Biochemist: This site mixes two kinds of chemistry. The target is a DUF1311 domain-containing protein from *Pseudomonas aeruginosa*, and the binder is an 85-residue minibinder. On the target, nonpolar side chains such as Ala30, Val34, Leu45 and Trp117 lie among charged ones: Arg38 and Arg48 are positive, Glu42 and Glu44 negative. A binder has to cover the greasy parts without burying a charge that lacks a partner. Here are the two chains.

Target sequence: MRRLFGLLFLCATANAAEPTFIQKLDGLAAQCAVDGSRKYTEAELALRDHGESSKQYKAALGDAYTAASSCVQVSLPKGRDALRSEALKSPNLKERLADAYAAWVGYMDWLKTPHSWADDGAQKSAYETARNRLQAEIDIQ
Starting binder: METLVSDLIDDNEEFADYPEELEDIRELIEVLDEVLDGENVDVIEEVLAEAKEIYDEGVDNPADRELFKMVINYAEDVLAVLRAQ

Computed backbone of the complex, before any changes:
Amino acid sequence: MRRLFGLLFLCATANAAEPTFIQKLDGLAAQCAVDGSRKYTEAELALRDHGESSKQYKAALGDAYTAASSCVQVSLPKGRDALRSEALKSPNLKERLADAYAAWVGYMDWLKTPHSWADDGAQKSAYETARNRLQAEIDIQ
Amino acid sequence: METLVSDLIDDNEEFADYPEELEDIRELIEVLDEVLDGENVDVIEEVLAEAKEIYDEGVDNPADRELFKMVINYAEDVLAVLRAQ
């Protein structure tokens, strides 16, 4: 027992890499997308099973909206803090960082706003484009 | 796990507008939930590739096509979470 805890502590203290700014924004958006897409899929099943006027569909739809919007609300300040920290570390990238962040906010706003979850959405593509330009600029440093 | 997913996907040439087709979609969701909870990226990528192939070949019922696309998007979102870690 104590030897295993000692080994686990050593492994834990060997933590090497912090997520990059892009990895942080990607992870936050992906988690909210997962929360929404799973529950909106369940709501669609409830629509099929019980109909548009049913309590089951209305409850499932409300749960899906809450899951996506709650995740976005918790995640938005984390993305803002990541931007502030990264802009201090890499002032020569500030414009690309701000562009990626602004597009990320637009994608997060789309995730919390009711829409068809069979669609990918223009805001997701806009974020991916801005993120990829930031990554390319990082790669040529 | 891969055998069950392969059997489901191989059996689905076209979806009908009956409860049987909806039950097949529910089974796919349950398999995806189990696979995604196991966090095996390679299995998820294999399941996703097969699902996209079926989707691209065509799903005749428009509502089932939309639901199938929602399930594909869910799997892609989970994969994005795992890759961001």
């Amino acid at each position: 027992m104590r030897r295993l805890f000692g080994l686990l502590f050593l492994c834990a203290t060997a933590n090497a890499a912090e997520p990059t700014f892009i990895q942080k924004l990607d992870g936050l958006a992906a988690q909210c997308a997962v929360d929404g897409s799973r529950k909106y899929t369940e709501a669609e099943l409830a629509l099929r099973d019980h109909g548009e006027s049913s309590k089951q569909y209305k409850a499932a739809l409300g749960d899906a909206y809450t899951a996506a919007s709650s995740c976005v609300q918790v995640s938005l300040p984390k993305g803002r803090d990541a931007l502030r920290s990264e802009a201090l570390k890499s002032p020569n990238l500030k414009e690309r960082l701000a562009d990626a962040y602004a597009a990320w906010v637009g994608y997060m706003d789309w995730l919390k706003t009711p829409h068809s979850w069979a669609d990918d959405g223009a805001q997701k593509s806009a974020y991916e484009t801005a993120r990829n330009r930031l990554q390319a600029e990082i790669d040529i440093q | 796990m891969e055998t069950l997913v392969s059997d489901l996907i191989d059996d689905n040439e076209e979806f009908a507008d009956y409860p049987e087709e909806l039950e097949d979609i529910r089974e796919l969701i349950e398999v995806l939930d189990e696979v995604l909870d196991g966090e095996n990226v390679d299995v998820i990528e294999e399941v996703l590739a097969e699902a996209k192939e079926i989707y691209d070949e065509g799903v005749d019922n428009p509502a089932d096509r939309e639901l199938f696309k929602m399930v594909i998007n869910y799997a892609e979102d989970v994969l994005a979470v795992l890759r961001a870690q």

Structural biologist: One caution first. Every effect we discuss comes from a structure prediction model's score for the interface, so structures and outcomes alike are computed, not measured. In the starting model, the binder's second and fourth helices make the listed contacts.

Biochemist: Take D7G+D77N+V81I. Asp7, on the first helix, has no steady target contact. On the fourth helix, Asp77 packs against the target's Ala33 and Val34 and hydrogen-bonds to Ser37, while Val81 packs against Ala30. Would this triple mutant be a step backward for the binder?

Structural biologist: No, a clear step forward is predicted, so all three substitutions are carried into the new incumbent. Asn77 now lies on Ala30 and Val34, and Ile81 covers Gln31 as well as Ala30. The pose shifts too: binder Arg26 trades a salt bridge with Asp49 for one with Glu42, and Leu22 packs on Glu44 and Leu45. Losing a charge and adding nonpolar bulk probably suits the surface around Ala30, but the three changes came together and can't be ranked.

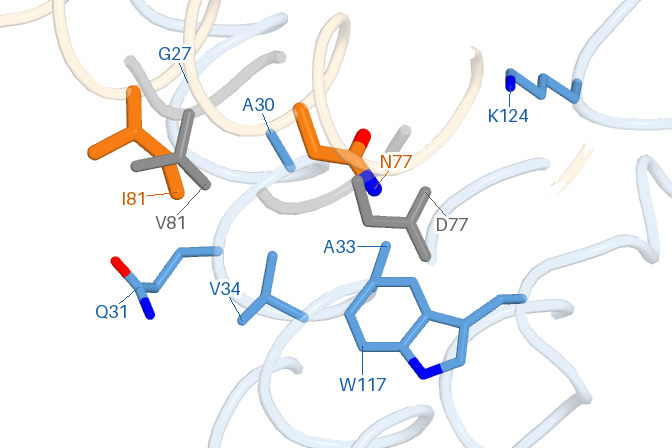
Close-up of D77N and V81I, with the old side chains gray, the new ones orange and target residues including Ala30, Gln31 and Val34 blue. Here and below, any dashes link polar atoms that lie close in one sampled model; some don't hold up in repeat predictions, and the text doesn't count them.

Biochemist: Next, E23L on the second helix. Glu23 only grazes the target's Leu45 and Arg48. In the computational model, does the substitution tighten or loosen the complex?

Structural biologist: It loosens the modelled complex, so the incumbent stays. Leu23 has no steady contact, and the pose shifts: Leu22 comes away from Glu44 and Leu45, and Arg26 pairs with Asp49 instead of Glu42. The likely cost is the loss of a negative charge near the positive Arg48.

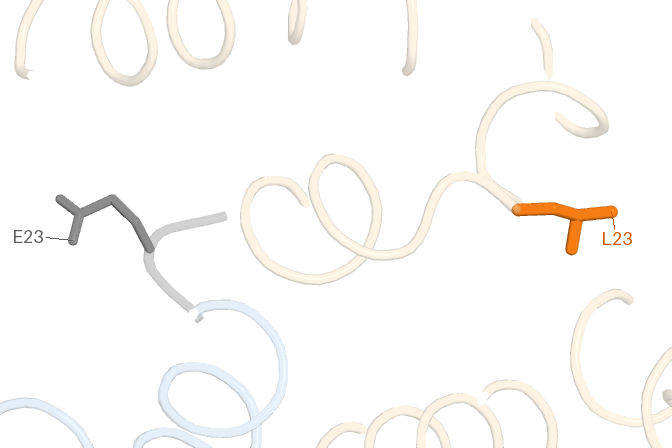
Close-up of E23L, with the old binder laid onto the new pose; no target residue is close enough to be drawn.

Biochemist: Now L22R+N73Y+R83E. Leu22 packs on the target's Glu44 and Leu45. Asn73, on the fourth helix, uses its side chain to hydrogen-bond to the backbone of Trp117 and to Asp120. Arg83, further along that helix, packs on Gln23. How does predicted binding shift, if at all?

Structural biologist: It shifts sharply downward, and the incumbent is kept. Arg22 finds a salt bridge with Asp49 but also lies against Arg48. Tyr73 packs on Ser37 and Trp117, Glu83 touches nothing steadily, and binder Lys69 loses its salt bridge with Asp120. Setting one arginine against another may be part of the problem, though the model can't say which substitution does the damage.

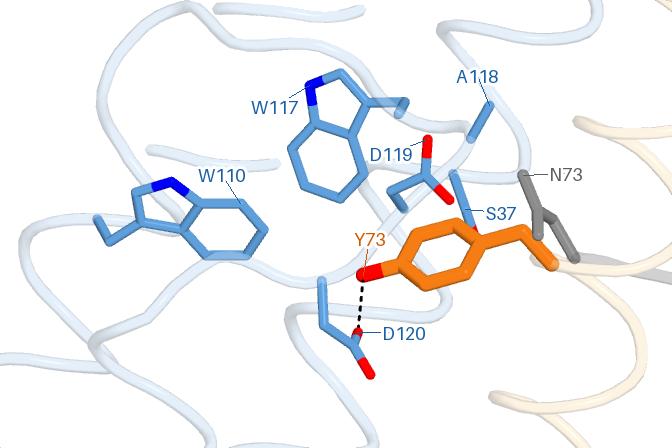
Close-up of N73Y, with the old binder laid onto the new pose and target residues including Ser37, Trp117 and Asp120.

Biochemist: This may be a basic question, but what does E20D+A80R+Q85R do to affinity? Glu20, on the second helix, grazes Arg48. Ala80, on the fourth, packs on Asp26, and Gln85, in the tail, grazes Pro19.

Structural biologist: It leaves predicted affinity about where it was, so nothing is carried forward. Asp20 and Arg85 have no steady contacts. Arg80 packs on Ala30 and hydrogen-bonds to Tyr107, but it also sits near Lys124, another positive charge. Those gains and costs may roughly cancel.

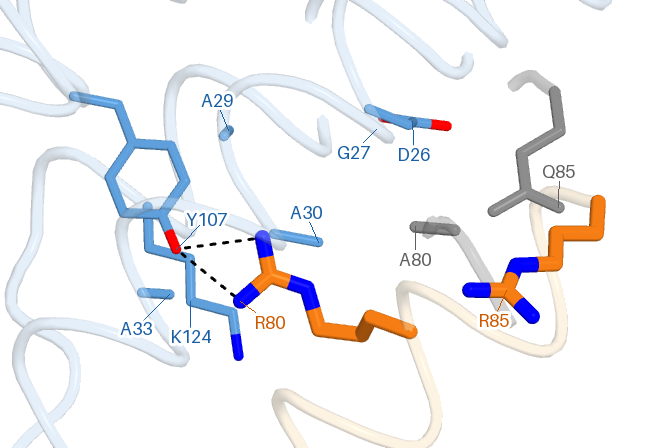
Close-up of A80R and Q85R, with target residues including Asp26, Ala30, Tyr107 and Lys124.

Biochemist: Consider I25A+N73D+A84Y. Ile25, on the second helix, grazes Trp117. Asn73 has the hydrogen bonds we described, and Ala84, near the end of the fourth helix, lightly touches Pro19, Gln23, Lys24 and Gly27. Would this mutant bind less well than the incumbent?

Structural biologist: Yes, far less well by prediction, so the incumbent stands. Ala25 loses its slight contact. Tyr84 gains packing on Lys24, Gly27 and Leu28, yet the pose shifts. Asp73 now sits near Asp120, and that repulsion between like charges is a plausible cost, though not one isolated here.

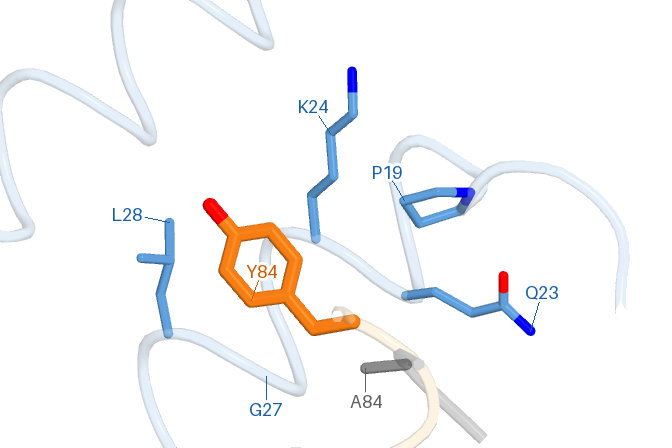
Close-up of A84Y, with target residues including Lys24, Gly27 and Leu28.

Biochemist: Then I25S alone, at the position that grazes Trp117. Would it be a step backward?

Structural biologist: More like standing still: the prediction is about level, and the incumbent keeps Ile25. Ser25 grazes Arg48 instead. The original contact was slight, so there was probably little to lose. It also makes I25A a less likely main culprit in the previous mutant.

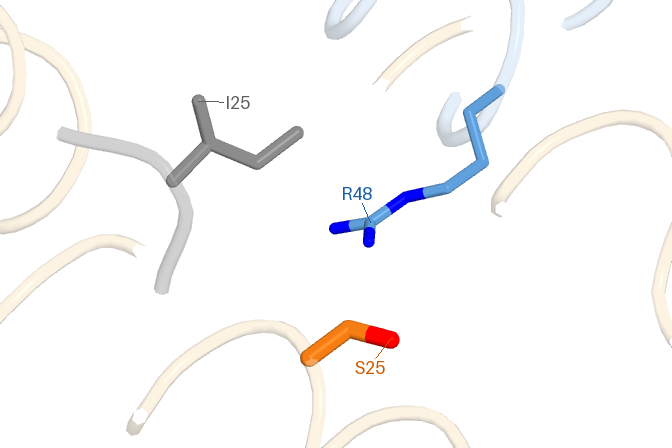
Close-up of I25S, with the old binder laid onto the new pose and target residue Arg48.

Biochemist: What about P19A, at the start of the second helix? The backbone of Pro19 hydrogen-bonds to the target's Arg48. Does the substitution tighten or loosen the modelled complex?

Structural biologist: Neither, to any clear degree, and the incumbent is unchanged. Ala19 shows no steady contact, so even that hydrogen bond disappears from the model. Apparently the interface doesn't depend on it alone.

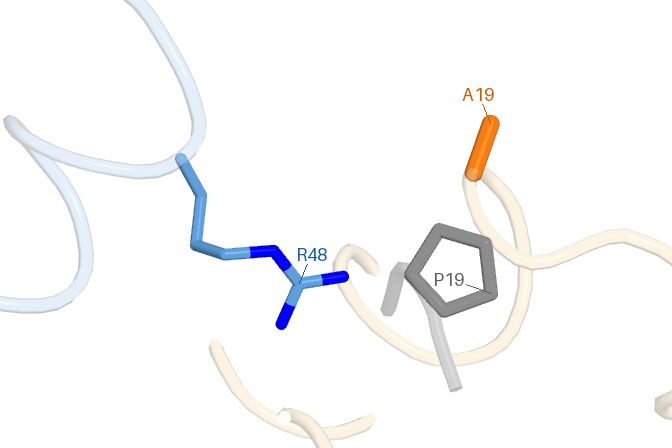
Close-up of P19A, with target residue Arg48.

Biochemist: I29T replaces a nonpolar side chain on the second helix that packs on Trp117. How does binding shift?

Structural biologist: It doesn't shift appreciably in the prediction, and Ile29 stays in the incumbent. Thr29 only grazes Trp117. Threonine is smaller and more polar but keeps some nonpolar surface, which may be enough here.

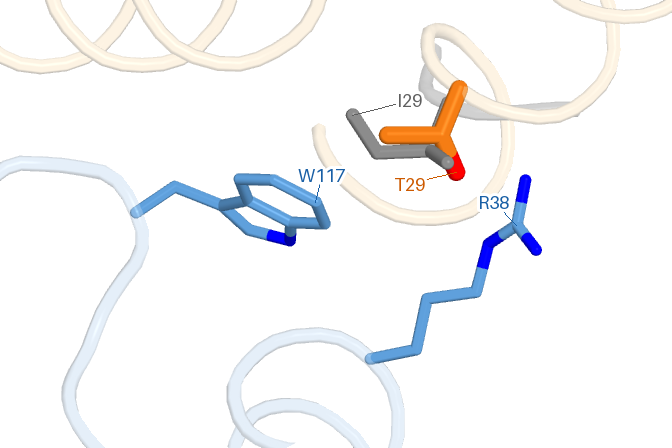
Close-up of I29T, with target residues Arg38 and Trp117.

Biochemist: E21L+R26I+E66I removes three charges. Glu21, on the second helix, has no steady contact. Arg26 packs on Glu42 and Leu45 and forms a salt bridge with Glu42. Glu66, on the fourth helix, packs on Ala118. What does this do to affinity?

Structural biologist: The model leaves it about the same, so the incumbent remains. Leu21 still touches nothing steadily, Ile26 keeps only the packing on Leu45, and Ile66 grazes Ala118. The pose shifts, and binder Phe15 now packs on Glu44. Such new nonpolar contact may make up for the lost salt bridge.

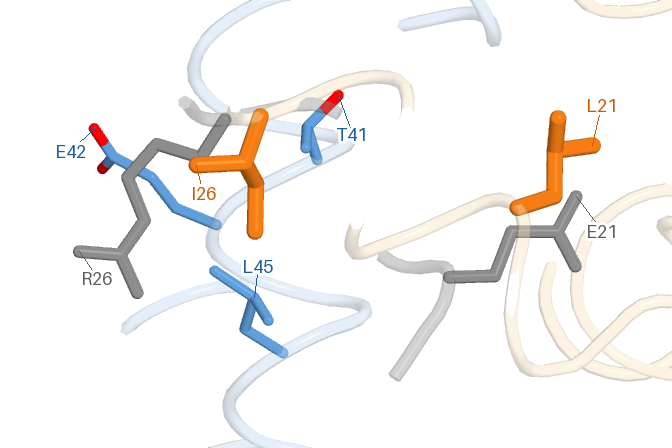
Close-up of R26I and E21L, with target residues Thr41, Glu42 and Leu45.

Biochemist: K69D+M70P+Y74F falls entirely on the fourth helix. Lys69 packs on Ala118 and forms a salt bridge with Asp120. Met70 packs on Trp117 and Ala118. Tyr74 hydrogen-bonds to Arg38 and packs on Trp117. Would this mutant bind less well than the incumbent?

Structural biologist: Yes, far less well is expected, and none of it is kept. Asp69 has no steady contact, while Pro70 still packs on Trp117 and Ala118. Phe74 keeps Trp117 but not the hydrogen bond. The pose shifts, and Arg26 loses Glu42. Proline disrupts helices, so it is a strong suspect, but reversing the charge at 69 could also hurt.

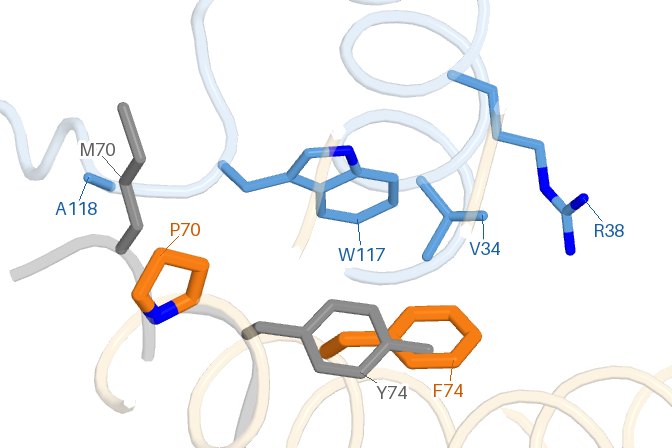
Close-up of M70P and Y74F, with target residues Val34, Arg38, Trp117 and Ala118.

Biochemist: Y74S+N77E+I81H stays on that helix. Tyr74 bonds to Arg38 and packs on Trp117, Asn77 packs on Ala30 and Val34, and Ile81 packs on Ala30 and Gln31. Is this a step backward?

Structural biologist: Yes, predicted binding worsens greatly, and the incumbent holds. The model can't settle on how this mutant docks, so there are no new contacts to interpret. One reasonable inference is that it gives up aromatic and nonpolar surface while placing a charge beside Ala30 and Val34. The three effects remain tangled.

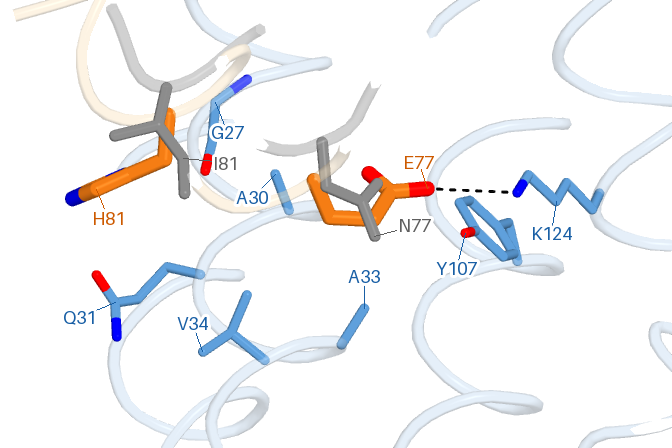
Close-up of N77E and I81H, with target residues including Ala30, Gln31 and Val34.

Biochemist: E76T is a single change on the fourth helix, where Glu76 grazes Lys124. Does it tighten or loosen the modelled complex?

Structural biologist: Neither; the prediction is about level, and Glu76 stays. Thr76 has no steady contact. The opposite charges were barely touching, so the attraction probably counted for little.

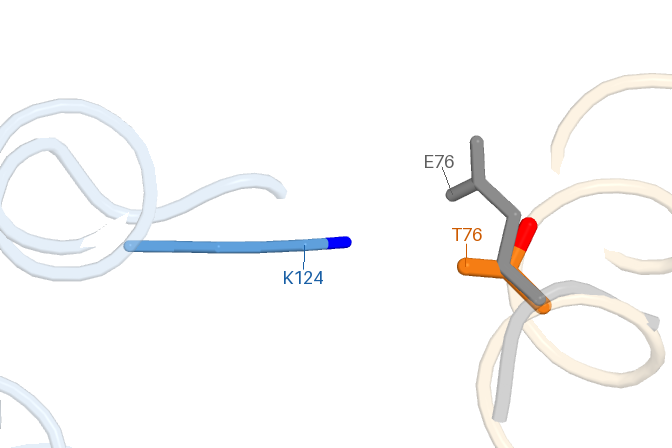
Close-up of E76T, with target residue Lys124.

Biochemist: Q85G trims the tail residue that grazes Pro19. How does binding shift?

Structural biologist: It shifts downward in the model, so Gln85 is retained. Gly85 makes no steady contact. Losing so slight a touch hardly explains the result, and the contacts offer nothing better.

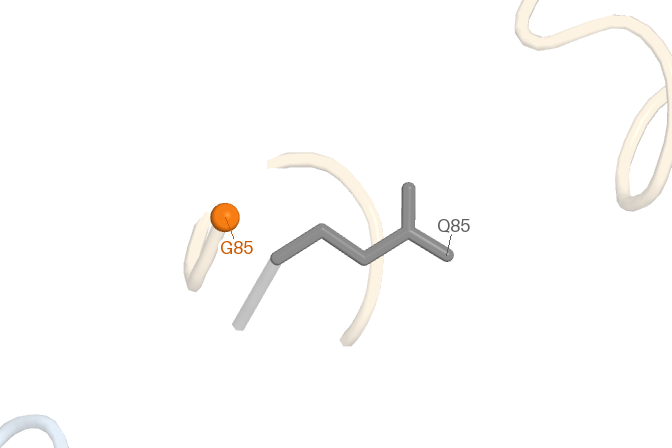
Close-up of Q85G, with the old binder laid onto the new pose; no target residue is close enough to be drawn.

Biochemist: A80I puts a larger nonpolar group where Ala80 packs on Asp26. What does that do to affinity?

Structural biologist: It reduces predicted affinity, and the incumbent keeps alanine. Ile80 packs on both Asp26 and Ala30, but elsewhere Arg26 loses Glu42, Asn73 loses Asp120 and Tyr74 trades Trp117 for Arg38. Size alone isn't the answer, since the A80R mutant held level. Perhaps a nonpolar chain suits the charged Asp26 poorly.

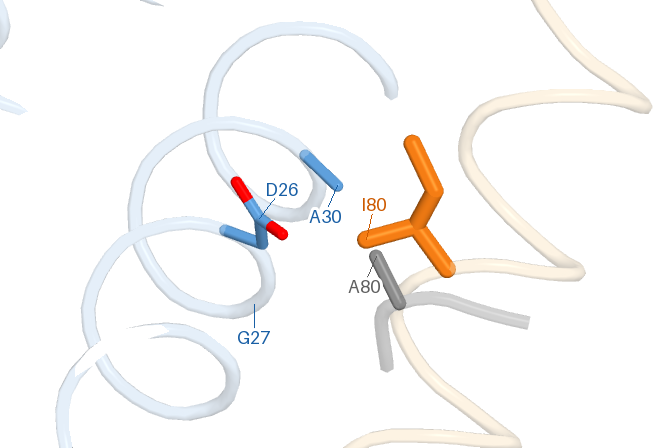
Close-up of A80I, with target residues Asp26, Gly27 and Ala30.

Biochemist: E23M+N73I+R83I makes three positions nonpolar. Glu23 grazes Leu45 and Arg48, Asn73 hydrogen-bonds to the Trp117 backbone and Asp120, and Arg83 packs on Gln23. Would this bind less well than the incumbent?

Structural biologist: Yes, much less well by prediction, so the incumbent is untouched. Again the docking is too uncertain to read contacts from. Isoleucine can't replace the side-chain hydrogen bonds of Asn73, which is a likely loss, but the other two changes may contribute.

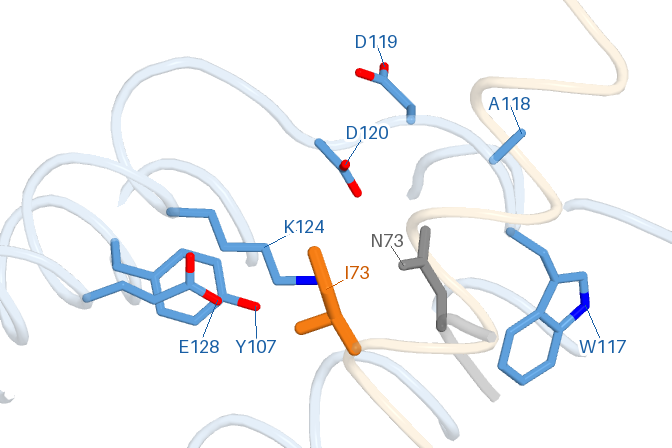
Close-up of N73I, with the mutant laid onto the earlier design's pose and target residues including Trp117, Asp120 and Lys124.

Biochemist: Q85Y puts an aromatic ring in the tail, in place of the glutamine that grazes Pro19. Is it a step backward?

Structural biologist: Yes, binding is predicted to worsen, and glutamine stays. Tyr85 merely grazes Gly27. The pose shifts much as it does with E23L: Leu22 leaves Glu44 and Leu45, and Arg26 swaps Glu42 for Asp49. That lost packing probably matters more than the tail contact itself.

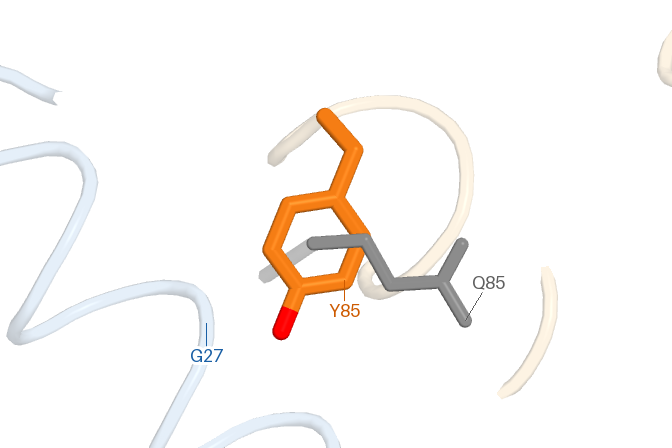
Close-up of Q85Y, with the old binder laid onto the new pose and target residue Gly27.

Biochemist: M70F swaps one nonpolar side chain for another on the fourth helix, where Met70 packs on Trp117 and Ala118. Does it tighten or loosen the modelled complex?

Structural biologist: It tightens it clearly, and Phe70 joins the incumbent. Phe70 packs on Trp117 alone. The pose shifts, bringing the first helix into play: Leu8 packs on Tyr65, and Ile9 on Glu52 and Tyr57. Contacts from Glu66, Lys69 and Asn73 to Ala118 or Asp120 are lost. An aromatic ring against Trp117 is probably a good match, and this gain belongs to a single substitution.

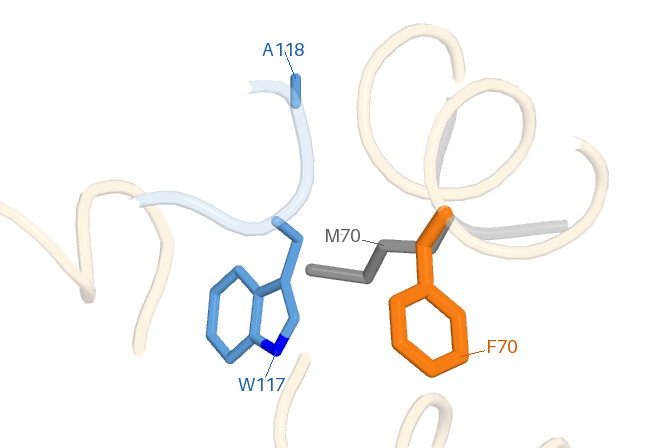
Close-up of M70F, with target residues Trp117 and Ala118.

Biochemist: With Phe70 in place, consider E2V+E13P+E39K. Glu2, on the first helix, and Glu39, in a loop, have no steady contacts. Glu13, also on the first helix, sits near the target's Glu52, a like charge. How does binding shift?

Structural biologist: It doesn't shift noticeably in the prediction, so the incumbent stays. None of the new residues makes a steady contact. Leu8 loses Tyr65, Ile9 loses Glu52 and Asn12 loses Pro114. Relief from the like charges at 13 and 52 may offset those losses.

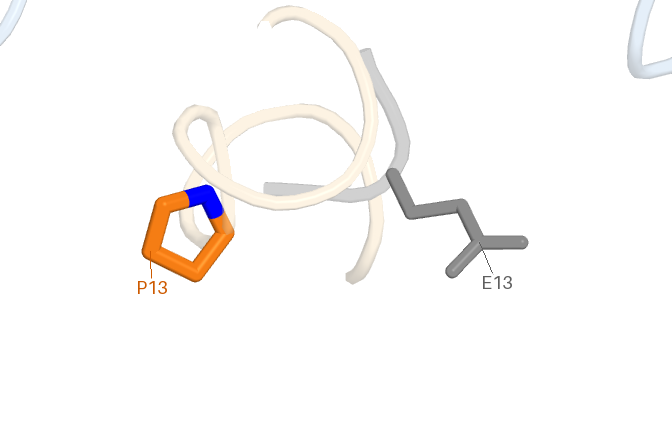
Close-up of E13P, with the old binder laid onto the new pose; no target residue is close enough to be drawn.

Biochemist: So which design stands as the overall best?

Structural biologist: The one carrying D7G, D77N, V81I and M70F. It is predicted to bind far better than the start, with a confidently modelled interface, though whether it really binds is unknown.

Final binder: METLVSGLIDDNEEFADYPEELEDIRELIEVLDEVLDGENVDVIEEVLAEAKEIYDEGVDNPADRELFKFVINYAENVLAILRAQ

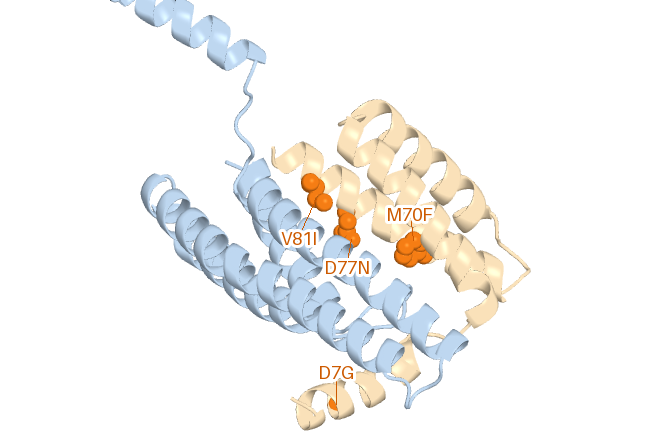
The whole final complex, with the target pale blue, the binder pale orange and the side chains that differ from the start shown as orange spheres.

Biochemist: What, then, does this target want from a binder?

Structural biologist: The predictions favor a fourth helix that is mostly nonpolar where it faces the target. Position 70 favors an aromatic side chain against Trp117, the best-isolated lesson we have. Position 81 favors a nonpolar residue on Ala30, Gln31 and Val34, and position 77 a neutral one on Ala30 and Val34, though both were only changed in groups. Tyr74 offers a ring and a hydrogen bond to Arg38. Keeping it and Asn73 looks prudent, since every mutant that changed either fell far behind, always with other changes present.

On the second helix, Leu22 covers Glu44, Leu45 and Trp117, so a nonpolar residue seems right. Glu23 suits Arg48 and forms a salt bridge with it in the final model. Arg26 pairs with Glu42, but that pairing looks dispensable. Positions 25 and 29 tolerate small polar residues.

Biochemist: And what should be avoided?

Structural biologist: The predictions advise against isoleucine at 80, and against glycine or tyrosine at 85. More tentatively, they warn against proline within the fourth helix, an acid at 73 near Asp120, and arginine at 22 beside Arg48. Changes at 19 and 76 appear nearly neutral, so effort is better spent on the surfaces around Trp117 and Ala30.